# Designing a minibinder against a WYL domain-containing protein

The target is a WYL domain-containing protein from Oceanospirillales.

Target sequence: MTGRALEVRYLSRSKSEMHDFILHPQGIVVRYRVTYLLAMAGDYDDVRQFALNRIHSARISEQPGRVNPGFRLQAYVHSGAFGYPMSPEPVVLRARVRPAVAWLLRETPLSESQVLSAEADAGGWYQLEARVPDDRQTQWWLQSMGAEIDVLEPRAWRDAIHRQARQILGQETGEAK

Starting binder: MSEEFEKIIERFRKEMNPEDRRTLEIAREAVKIFKEQGYSESEQESFLSAVLIDWAERKEENR

The two are predicted to dock like this:
């Protein structure tokens, strides 16, 4: 059993028509301000991109979902289907994390190489090191932890996360206005 | 998904216009299916984080 399918009403880009699809979701990706649902439609086996902003409505269908056994999100992204290349090699993540994230990581490690300190330091931080994929979803996951994680390496990731966090905080506080 | 992440989603949702909220809800429906397919909580949260971060970047660019 592979779960259920998703029934959607979709506004076709090329014809400006609403279409009903039974979709079999395989992943979600973001490319240049557009979020796509990657899915097979009906009985077709190819994975297509459905822009979320063109989905008028969606509900979970009682129809059984299909999974494409050859589909790999990382390989799909690396094939250049989105025109956004990612590094093929893992990187060493070094970070410090607050207790809530440390608890999460003990239950769901980032990778088999994860090392997480047993106790917090005087500032309330646990030390984290792991080899992780160098991809946008990993970076976005790290960003979703907000102030509960402080990424130290790679430096480029630290800089990008801090820039985004400043932008988000400016939106909530109005200080950037 | 964890209770902490659900709180993060709700904070972002309150800032969204109705169209962006609809997009988020569609993504949440898709993630329920990913859970049934065996995606971990971490993977589920990563999909939704990408949606939230993209929204935040678009909002900042349009200020």
């Amino acid at each position: 059993m592979t779960g259920r399918a998703l029934e959607v009403r979709y506004l076709s880009r090329s014809k400006s028509e609403m279409h009903d699809f039974i979709l079999h979701p395989q992943g979600i990706v973001v490319r240049y301000r557009v979020t796509y649902l990657l899915a097979m439609a009906g009985d077709y086996d190819d994975v297509r991109q459905f822009a979320l902003n063109r989905i008028h409505s969606a509900r979970i269908s009682e129809q059984p979902g299909r999974v494409n056994p050859g589909f790999r999100l990382q390989a799909y992204v690396h094939s250049g289907a989105f025109g956004y290349p990612m590094s093929p090699e893992p990187v060493v993540l070094r970070a410090r994390v607050r207790p809530a994230v440390a608890w999460l990581l003990r239950e769901t490690p980032l990778s088999e190489s994860q090392v997480l300190s047993a106790e917090a330091d005087a500032g309330g931080w646990y030390q984290l090191e792991a080899r992780v994929p160098d991809d946008r979803q990993t970076q976005w996951w790290l960003q979703s932890m907000g102030a509960e994680i402080d990424v130290l390496e790679p430096r480029a990731w630290r800089d990008a996360i801090h820039r985004q966090a400043r932008q988000i905080l400016g939106q909530e506080t109005g200080e950037a206005k | 998904m964890s209770e902490e992440f659900e709180k993060i989603i709700e904070r972002f949702r309150k800032e969204m216009n109705p169209e962006d909220r609809r997009t988020l809800e569609i993504a949440r429906e898709a993630v329920k299916i990913f859970k049934e397919q065996g995606y971990s909580e971490s993977e589920q949260e990563s999909f939704l984080s990408a949606v939230l971060i993209d929204w935040a970047e678009r909002k900042e660019e349009n200020r």

Every structure and outcome here is a model's prediction, and none is a laboratory measurement.

## The binder's second and third helices

Q: The first trial makes the swaps K32W and Y39A in the starting binder. K32, on helix 2, rests against target I60, and loop residue Y39 hydrogen-bonds to the backbone of target Q26. What happens?

A: Predicted affinity decreases sharply, and the model cannot place the binder reliably. The added bulk or the lost hydrogen bond could be responsible. The starting design remains the parent, meaning the best so far, on which each trial is built and against which it is judged.

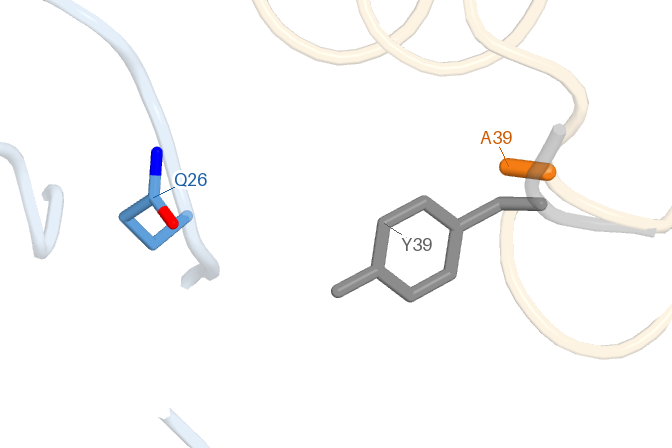
Y39A near target Q26, with the variant overlaid on the parent's pose (old side chain gray, new one orange, target residues blue). Dashes in these pictures mark polar contacts in a single prediction; only those that persist from model to model count as bonds in the text.

Q: Binder T23, on helix 2, touches target L52, while D54, on helix 3, lies against target V30 and R33. How do T23S and D54N fare together?

A: They are predicted to improve binding greatly, and both enter the parent. The binder shifts and Y39 loses its hydrogen bond, but S23 now bonds to the backbone of target L52, and N54 to target T35 and the R33 backbone. Unlike aspartate, asparagine can donate hydrogen bonds, which may suit this site, though either swap could contribute.

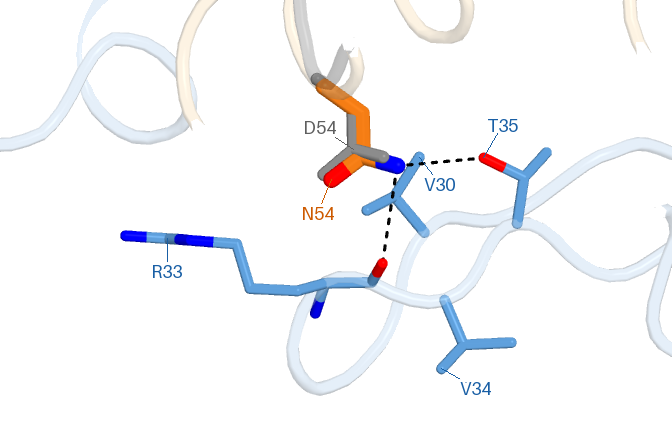
D54N among target V30, R33, V34 and T35, with the old binder overlaid on the new pose.

Q: Binder Y39 now only grazes target Q26 and R72, and F47, on helix 3, covers target G27 and I28. What do Y39W and F47H do?

A: Binding becomes less likely, by the model. W39 makes little contact, H47 meets target I28 and L73, and the binder moves, taking S23 off target L52. A polar histidine may cover this nonpolar patch less well than phenylalanine.

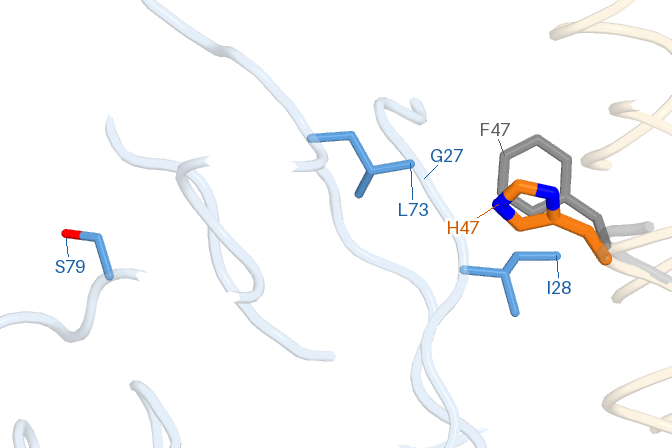
F47H beside target G27, I28, L73 and S79.

Q: Suppose F47H, over target G27 and I28, is paired instead with I9V, at a helix 1 position with no lasting target contact. What follows?

A: Predicted affinity decreases. H47 keeps both neighbors and V9 stays out of contact, while Y39 regains its hydrogen bond and S23 loses its own. Histidine is the common factor in these two trials, so it is the likelier cause.

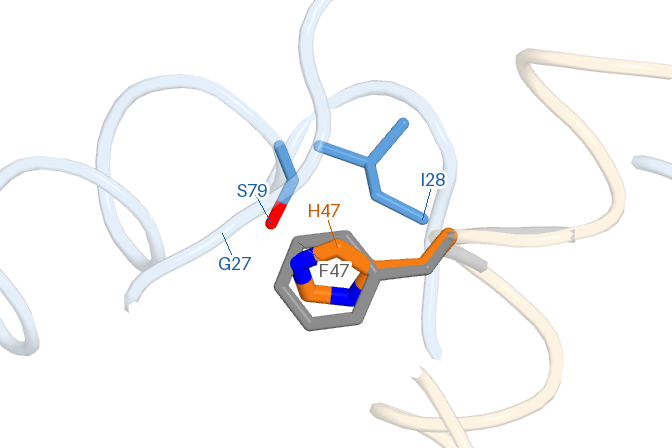
F47H near target G27, I28 and S79, with the old binder overlaid on the new pose.

## Charged and polar positions around the interface

Q: Neither S40, in the binder's loop, nor E43, on helix 3, touches the target consistently. What is the effect of S40R with E43A?

A: The pair is predicted to impair binding severely, leaving no dependable model of the complex. The old contacts do not explain this.

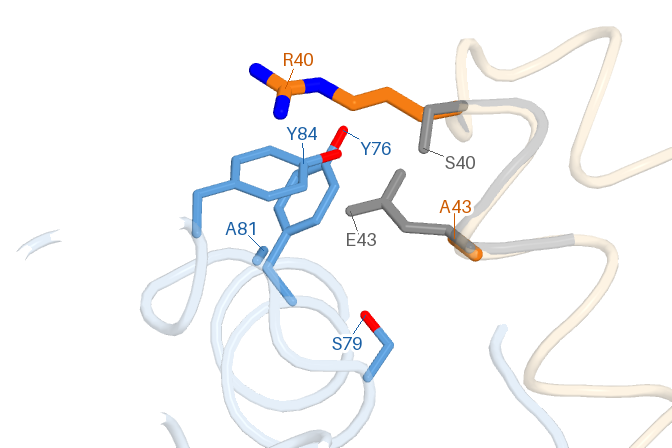
S40R and E43A overlaid on the parent's pose, with target Y76, S79, A81 and Y84.

Q: Binder E19, on helix 2, brushes target N53, and E60, on helix 3, has no regular partner. How does E19K with E60A compare?

A: By the model, this variant is less likely to bind. K19 sits more closely against target N53 and A60 remains free, so the contacts offer no clear reason.

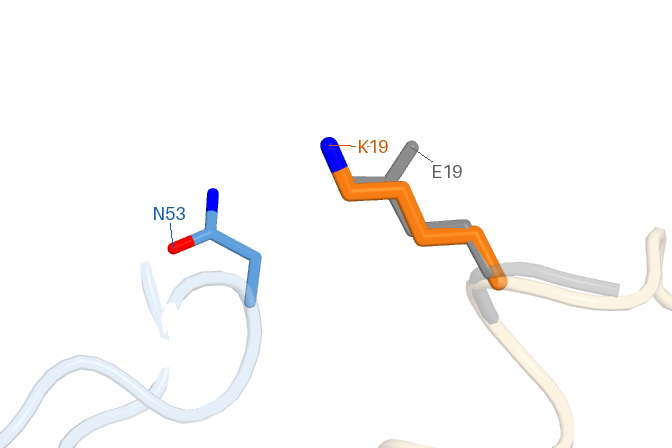
E19K next to target N53.

Q: On helix 2, binder E36 lies against target G3 and R4 and hydrogen-bonds to the R4 backbone. On helix 3, E57 forms a salt bridge with target R33. What comes of E36A and E57R?

A: Predicted affinity decreases steeply, and the binder's placement becomes uncertain. Alanine cannot supply the side-chain hydrogen bond, and R57 would probably repel target R33.

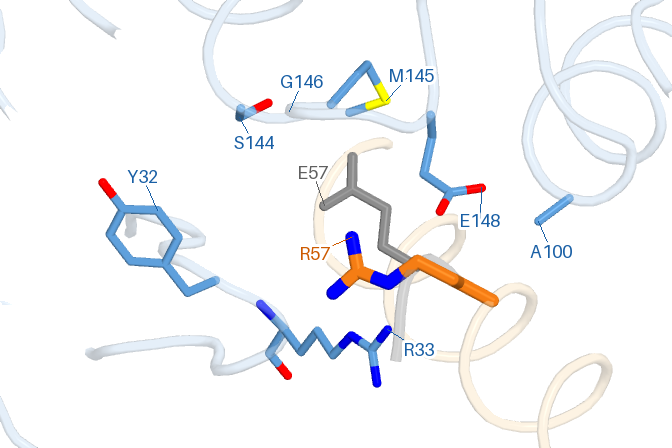
E57R with nearby target residues, including Y32, R33, M145 and E148.

Q: On helix 2, binder E29 skims target L6 and I60, and K32 touches I60. What if E29K and K32E exchange their charges?

A: Predicted affinity increases, and the parent takes on both swaps. K29 lies across target L6, A58, R59 and I60, while E32 keeps the I60 contact and adds a salt bridge to target R4. These gains seem to outweigh the loss of the binder's S23 hydrogen bond.

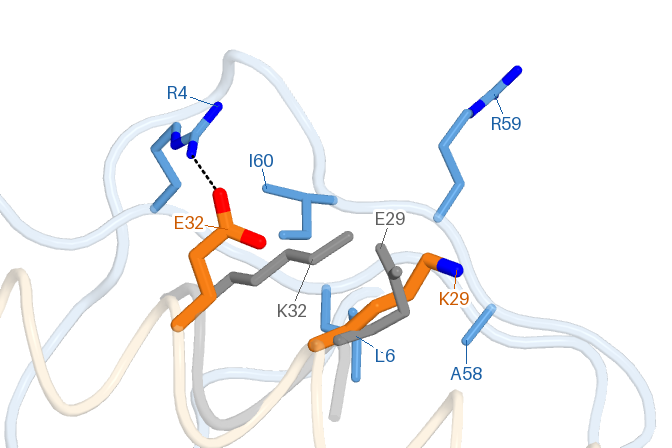
E29K and K32E facing target R4, L6, A58, R59 and I60.

## The target's N-terminus and neighboring strands

Q: Binder K29 now spans target L6 and A58 through I60, and I53, on helix 3, nestles against target V101, L104 and M145. What do K29D and I53V bring?

A: They are predicted to impair binding. D29 reaches only target I60, and V53 has no lasting contact. Binder R22 and Y39 also come away from target H56 and R72, respectively. Both replacements appear too short for their sites.

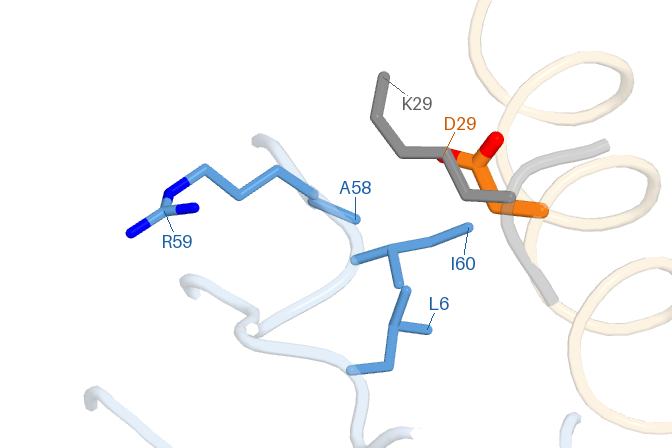
K29D beside target L6, A58, R59 and I60.

Q: Binder E36 touches target G3 and holds R4 through a backbone hydrogen bond and a salt bridge. A50, on helix 3, just reaches target V30 and S144. How do E36N and A50V fare?

A: The model makes binding far less likely. V50 settles against target V30, but N36 only grazes target T2. The binder shifts, losing contacts that include the salt bridge from its R11 to target E107. Releasing target R4 is a plausible cause, though the larger valine may contribute.

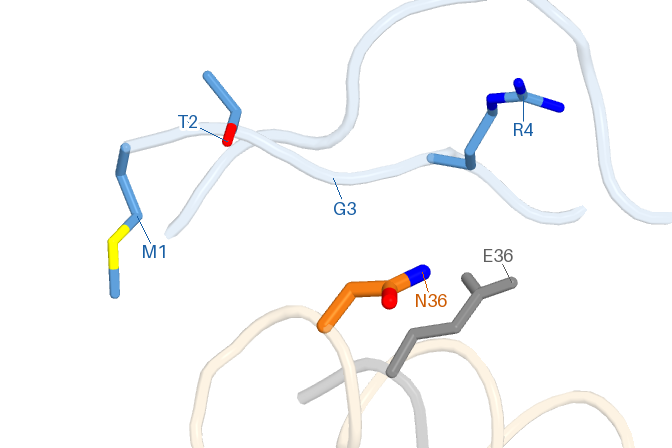
E36N by target M1, T2, G3 and R4.

Q: What happens when K29E changes the binder lysine lying over target L6 and A58 through I60, and E36A replaces the glutamate bonded to target R4?

A: There is a large decrease in predicted affinity. E29 retains only target I60, and A36 scarcely meets the target's N-terminus. In the shifted complex, binder R22 gains a hydrogen bond to the backbone of target H56, but binder R11, E32 and I53 lose contacts. Helix 2 has probably lost support at both swapped sites.

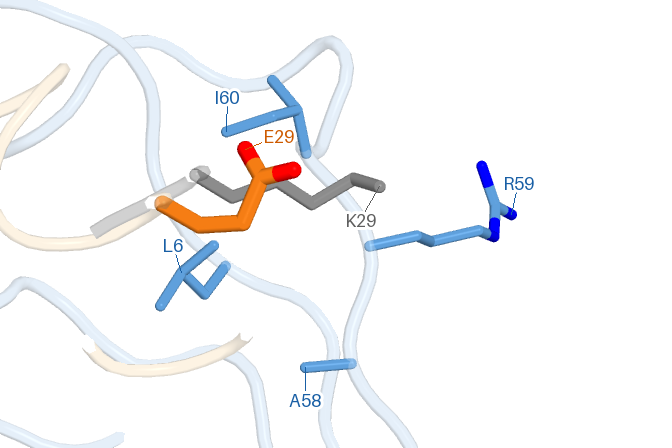
K29E alongside target L6, A58, R59 and I60.

Q: Binder E36 pairs with target R4, and E57 pairs with target R33 while sitting near the like-charged target E148. What about E36Y with E57D?

A: Predicted affinity decreases. D57 keeps its salt bridge and avoids E148, but Y36 leaves R4 to lie along target M1 through G3. The binder moves, gaining some contacts and losing others, including its R11 salt bridge. Aromatic packing apparently does not replace the polar bonds to R4.

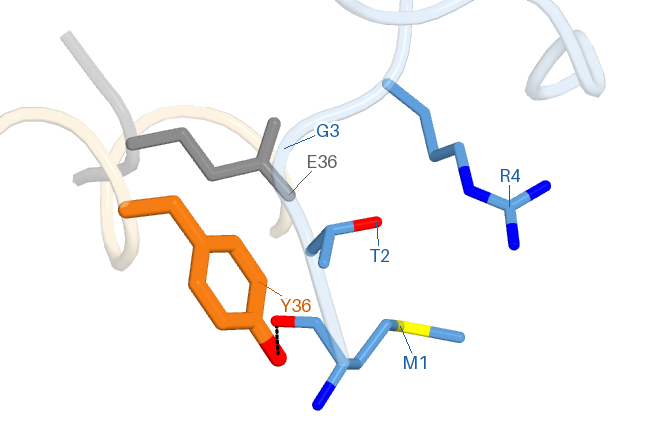
E36Y with target M1 through R4.

Q: If the same binder glutamates, partners of target R4 and R33, undergo E36A and E57L, what results?

A: This trial is predicted to impair binding. Neither new residue makes firm contact, and binder R11 loses its salt bridge too, so lost charge pairing is the likely reason. The penalty is smaller than when E36A accompanies K29E or E57R, hinting that those charge reversals carry their own cost.

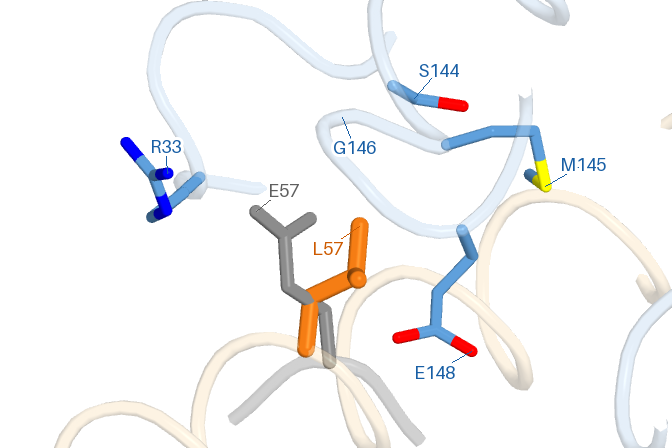
E57L near target R33, S144, M145, G146 and E148.

Q: Binder K29 covers target L6 and A58 through I60, while V51, on helix 3, lightly touches target I28 and T35. How do K29Y and V51T turn out?

A: Binding is much less likely, by the model. Both positions keep their neighbors, and only binder I26 loses a contact, with target A58. That hardly explains so large a drop, although losing the lysine's charge or partly burying a hydroxyl might matter.

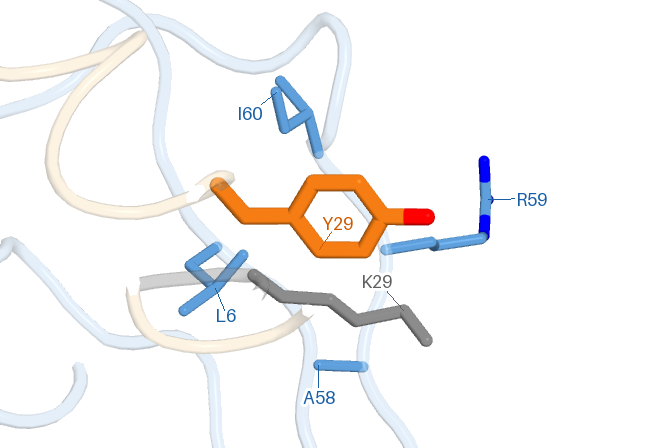
K29Y against target L6, A58, R59 and I60.

## The nonpolar center and its flanks

Q: Binder R11, on helix 1, forms a salt bridge with target E107, and F47 rests on target G27 and I28. What do R11K and F47L do?

A: Predicted affinity decreases. The binder shifts, K11 finds no regular partner, and L47 only brushes target I28. Keeping charge and hydrophobicity seems insufficient without arginine's reach or phenylalanine's broad ring.

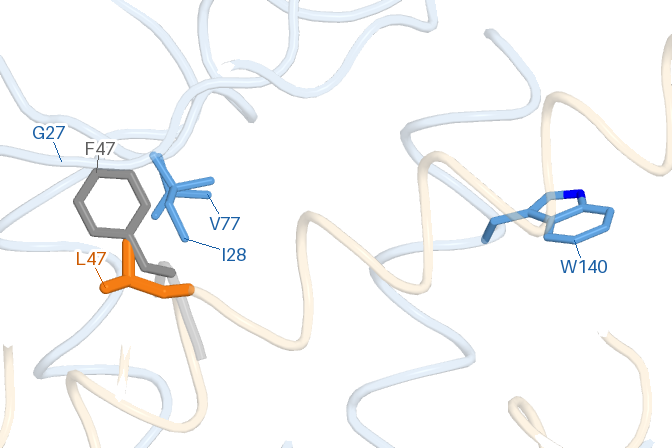
F47L among target G27, I28, V77 and W140.

Q: Binder I26, on helix 2, fits against target I55 and A58. N54 touches target V30 and hydrogen-bonds to target T35 and the R33 backbone. What follows from I26L with N54D?

A: The swaps are predicted to impair binding greatly, and no reliable arrangement emerges. Restoring aspartate removes the amide's hydrogen-bond donor, which supports a role for N54 in the earlier gain, though leucine's different shape could also hurt.

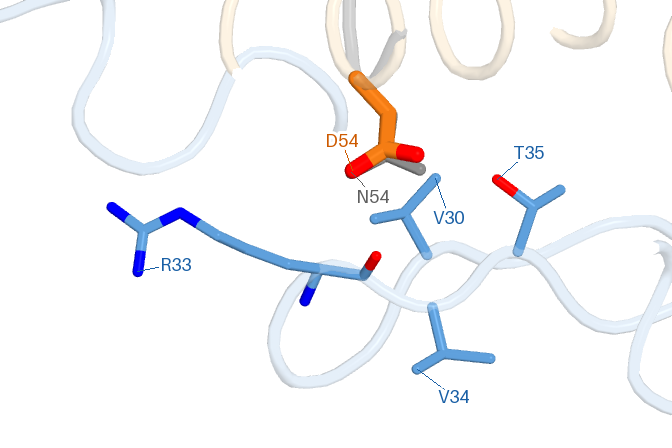
N54D overlaid on the parent's pose, with target V30, R33, V34 and T35.

Q: On helix 2, binder A30 sits just within reach of target I28 and L37, and I33 tucks among target R4, L6, P25 and I60. What is the effect of A30N and I33W?

A: Predicted affinity decreases greatly, and the model is unsure where the binder sits. Tryptophan may overfill its pocket, while asparagine brings a polar group into nonpolar surroundings.

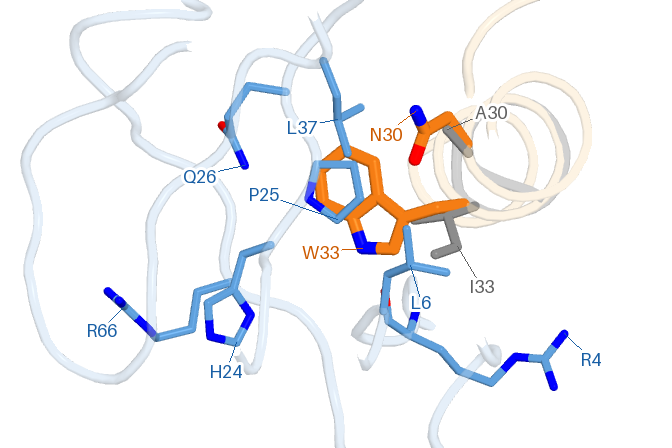
A30N and I33W overlaid on the parent's pose, with target residues including R4, L6, P25 and L37.

Q: How does the binder respond to R11Y and F47S, which replace the partner of target E107 and the ring over target G27 and I28?

A: It is far less likely to bind, by the model. Y11 makes no lasting contact and S47 hardly reaches target I28. As the binder moves, its R22, Y39 and I53 lose contacts too. Serine probably leaves the patch more exposed than leucine or histidine does, but R11Y may share the blame.

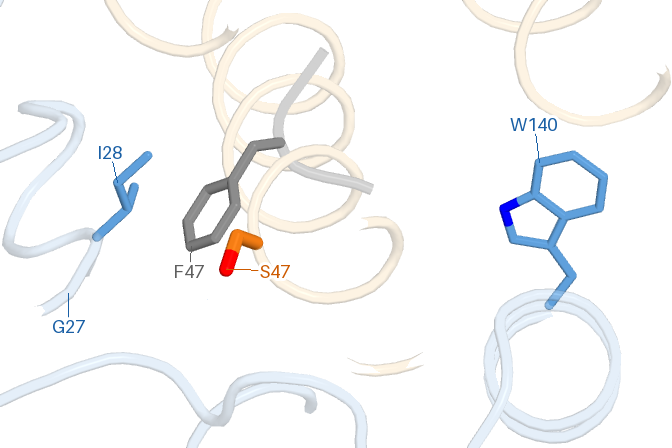
F47S near target G27, I28 and W140.

Q: Binder I33 occupies the pocket of target R4, L6, P25 and I60, and in this parent E43 leans on target W140. What do I33L and E43R yield?

A: They are predicted to impair binding. L33 keeps the pocket contacts and adds target A5, whereas R43 leaves W140. The binder shifts, gaining contacts at R22 and F47 but losing some at R11, E36 and Y39. Both trials that replace E43 fare worse, suggesting it matters, although neither isolates it.

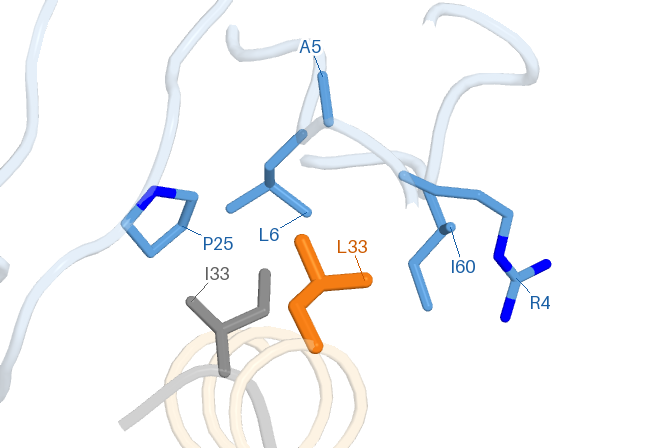
I33L within reach of target R4, A5, L6, P25 and I60.

## The whole interface

The best design carries T23S, E29K, K32E and D54N, and its predicted affinity is far higher than that of the starting binder.

Final binder: MSEEFEKIIERFRKEMNPEDRRSLEIARKAVEIFKEQGYSESEQESFLSAVLINWAERKEENR

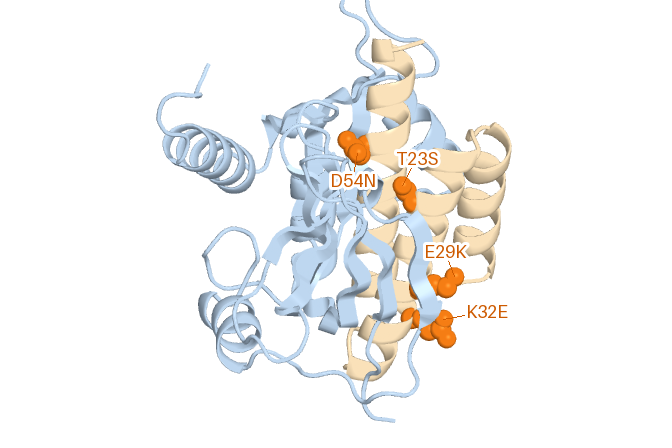
The final complex, with the target pale blue, the binder pale orange and the side chains that differ from the start as orange spheres.

Because all swaps come in pairs, preferences at single positions are inferences. At the center, the predictions favor well-fitted nonpolar side chains on the binder: I26 against target I55 and A58, I33 between target L6, P25 and I60, F47 over target G27 and I28, and I53 against target V101, L104 and M145. Binder F34 also covers target P25 through I28, though no trial varies it.

Around this center, they favor an amide at binder position 54 to bond with target T35 and the R33 backbone, and a lysine at 29 to stretch across target A58 through I60. They also favor complementary charges: binder E32 and E36 for target R4, acidic residues at 57 and 61 for target R33, and binder R11 for target E107.

The predictions argue against giving up binder E36 or E43, placing acids at 29 or 54, or setting a positive charge opposite target R33. They likewise disfavor a bulky ring at binder position 33, smaller side chains at 47 or 53, and polar groups at 30, 47 or 51.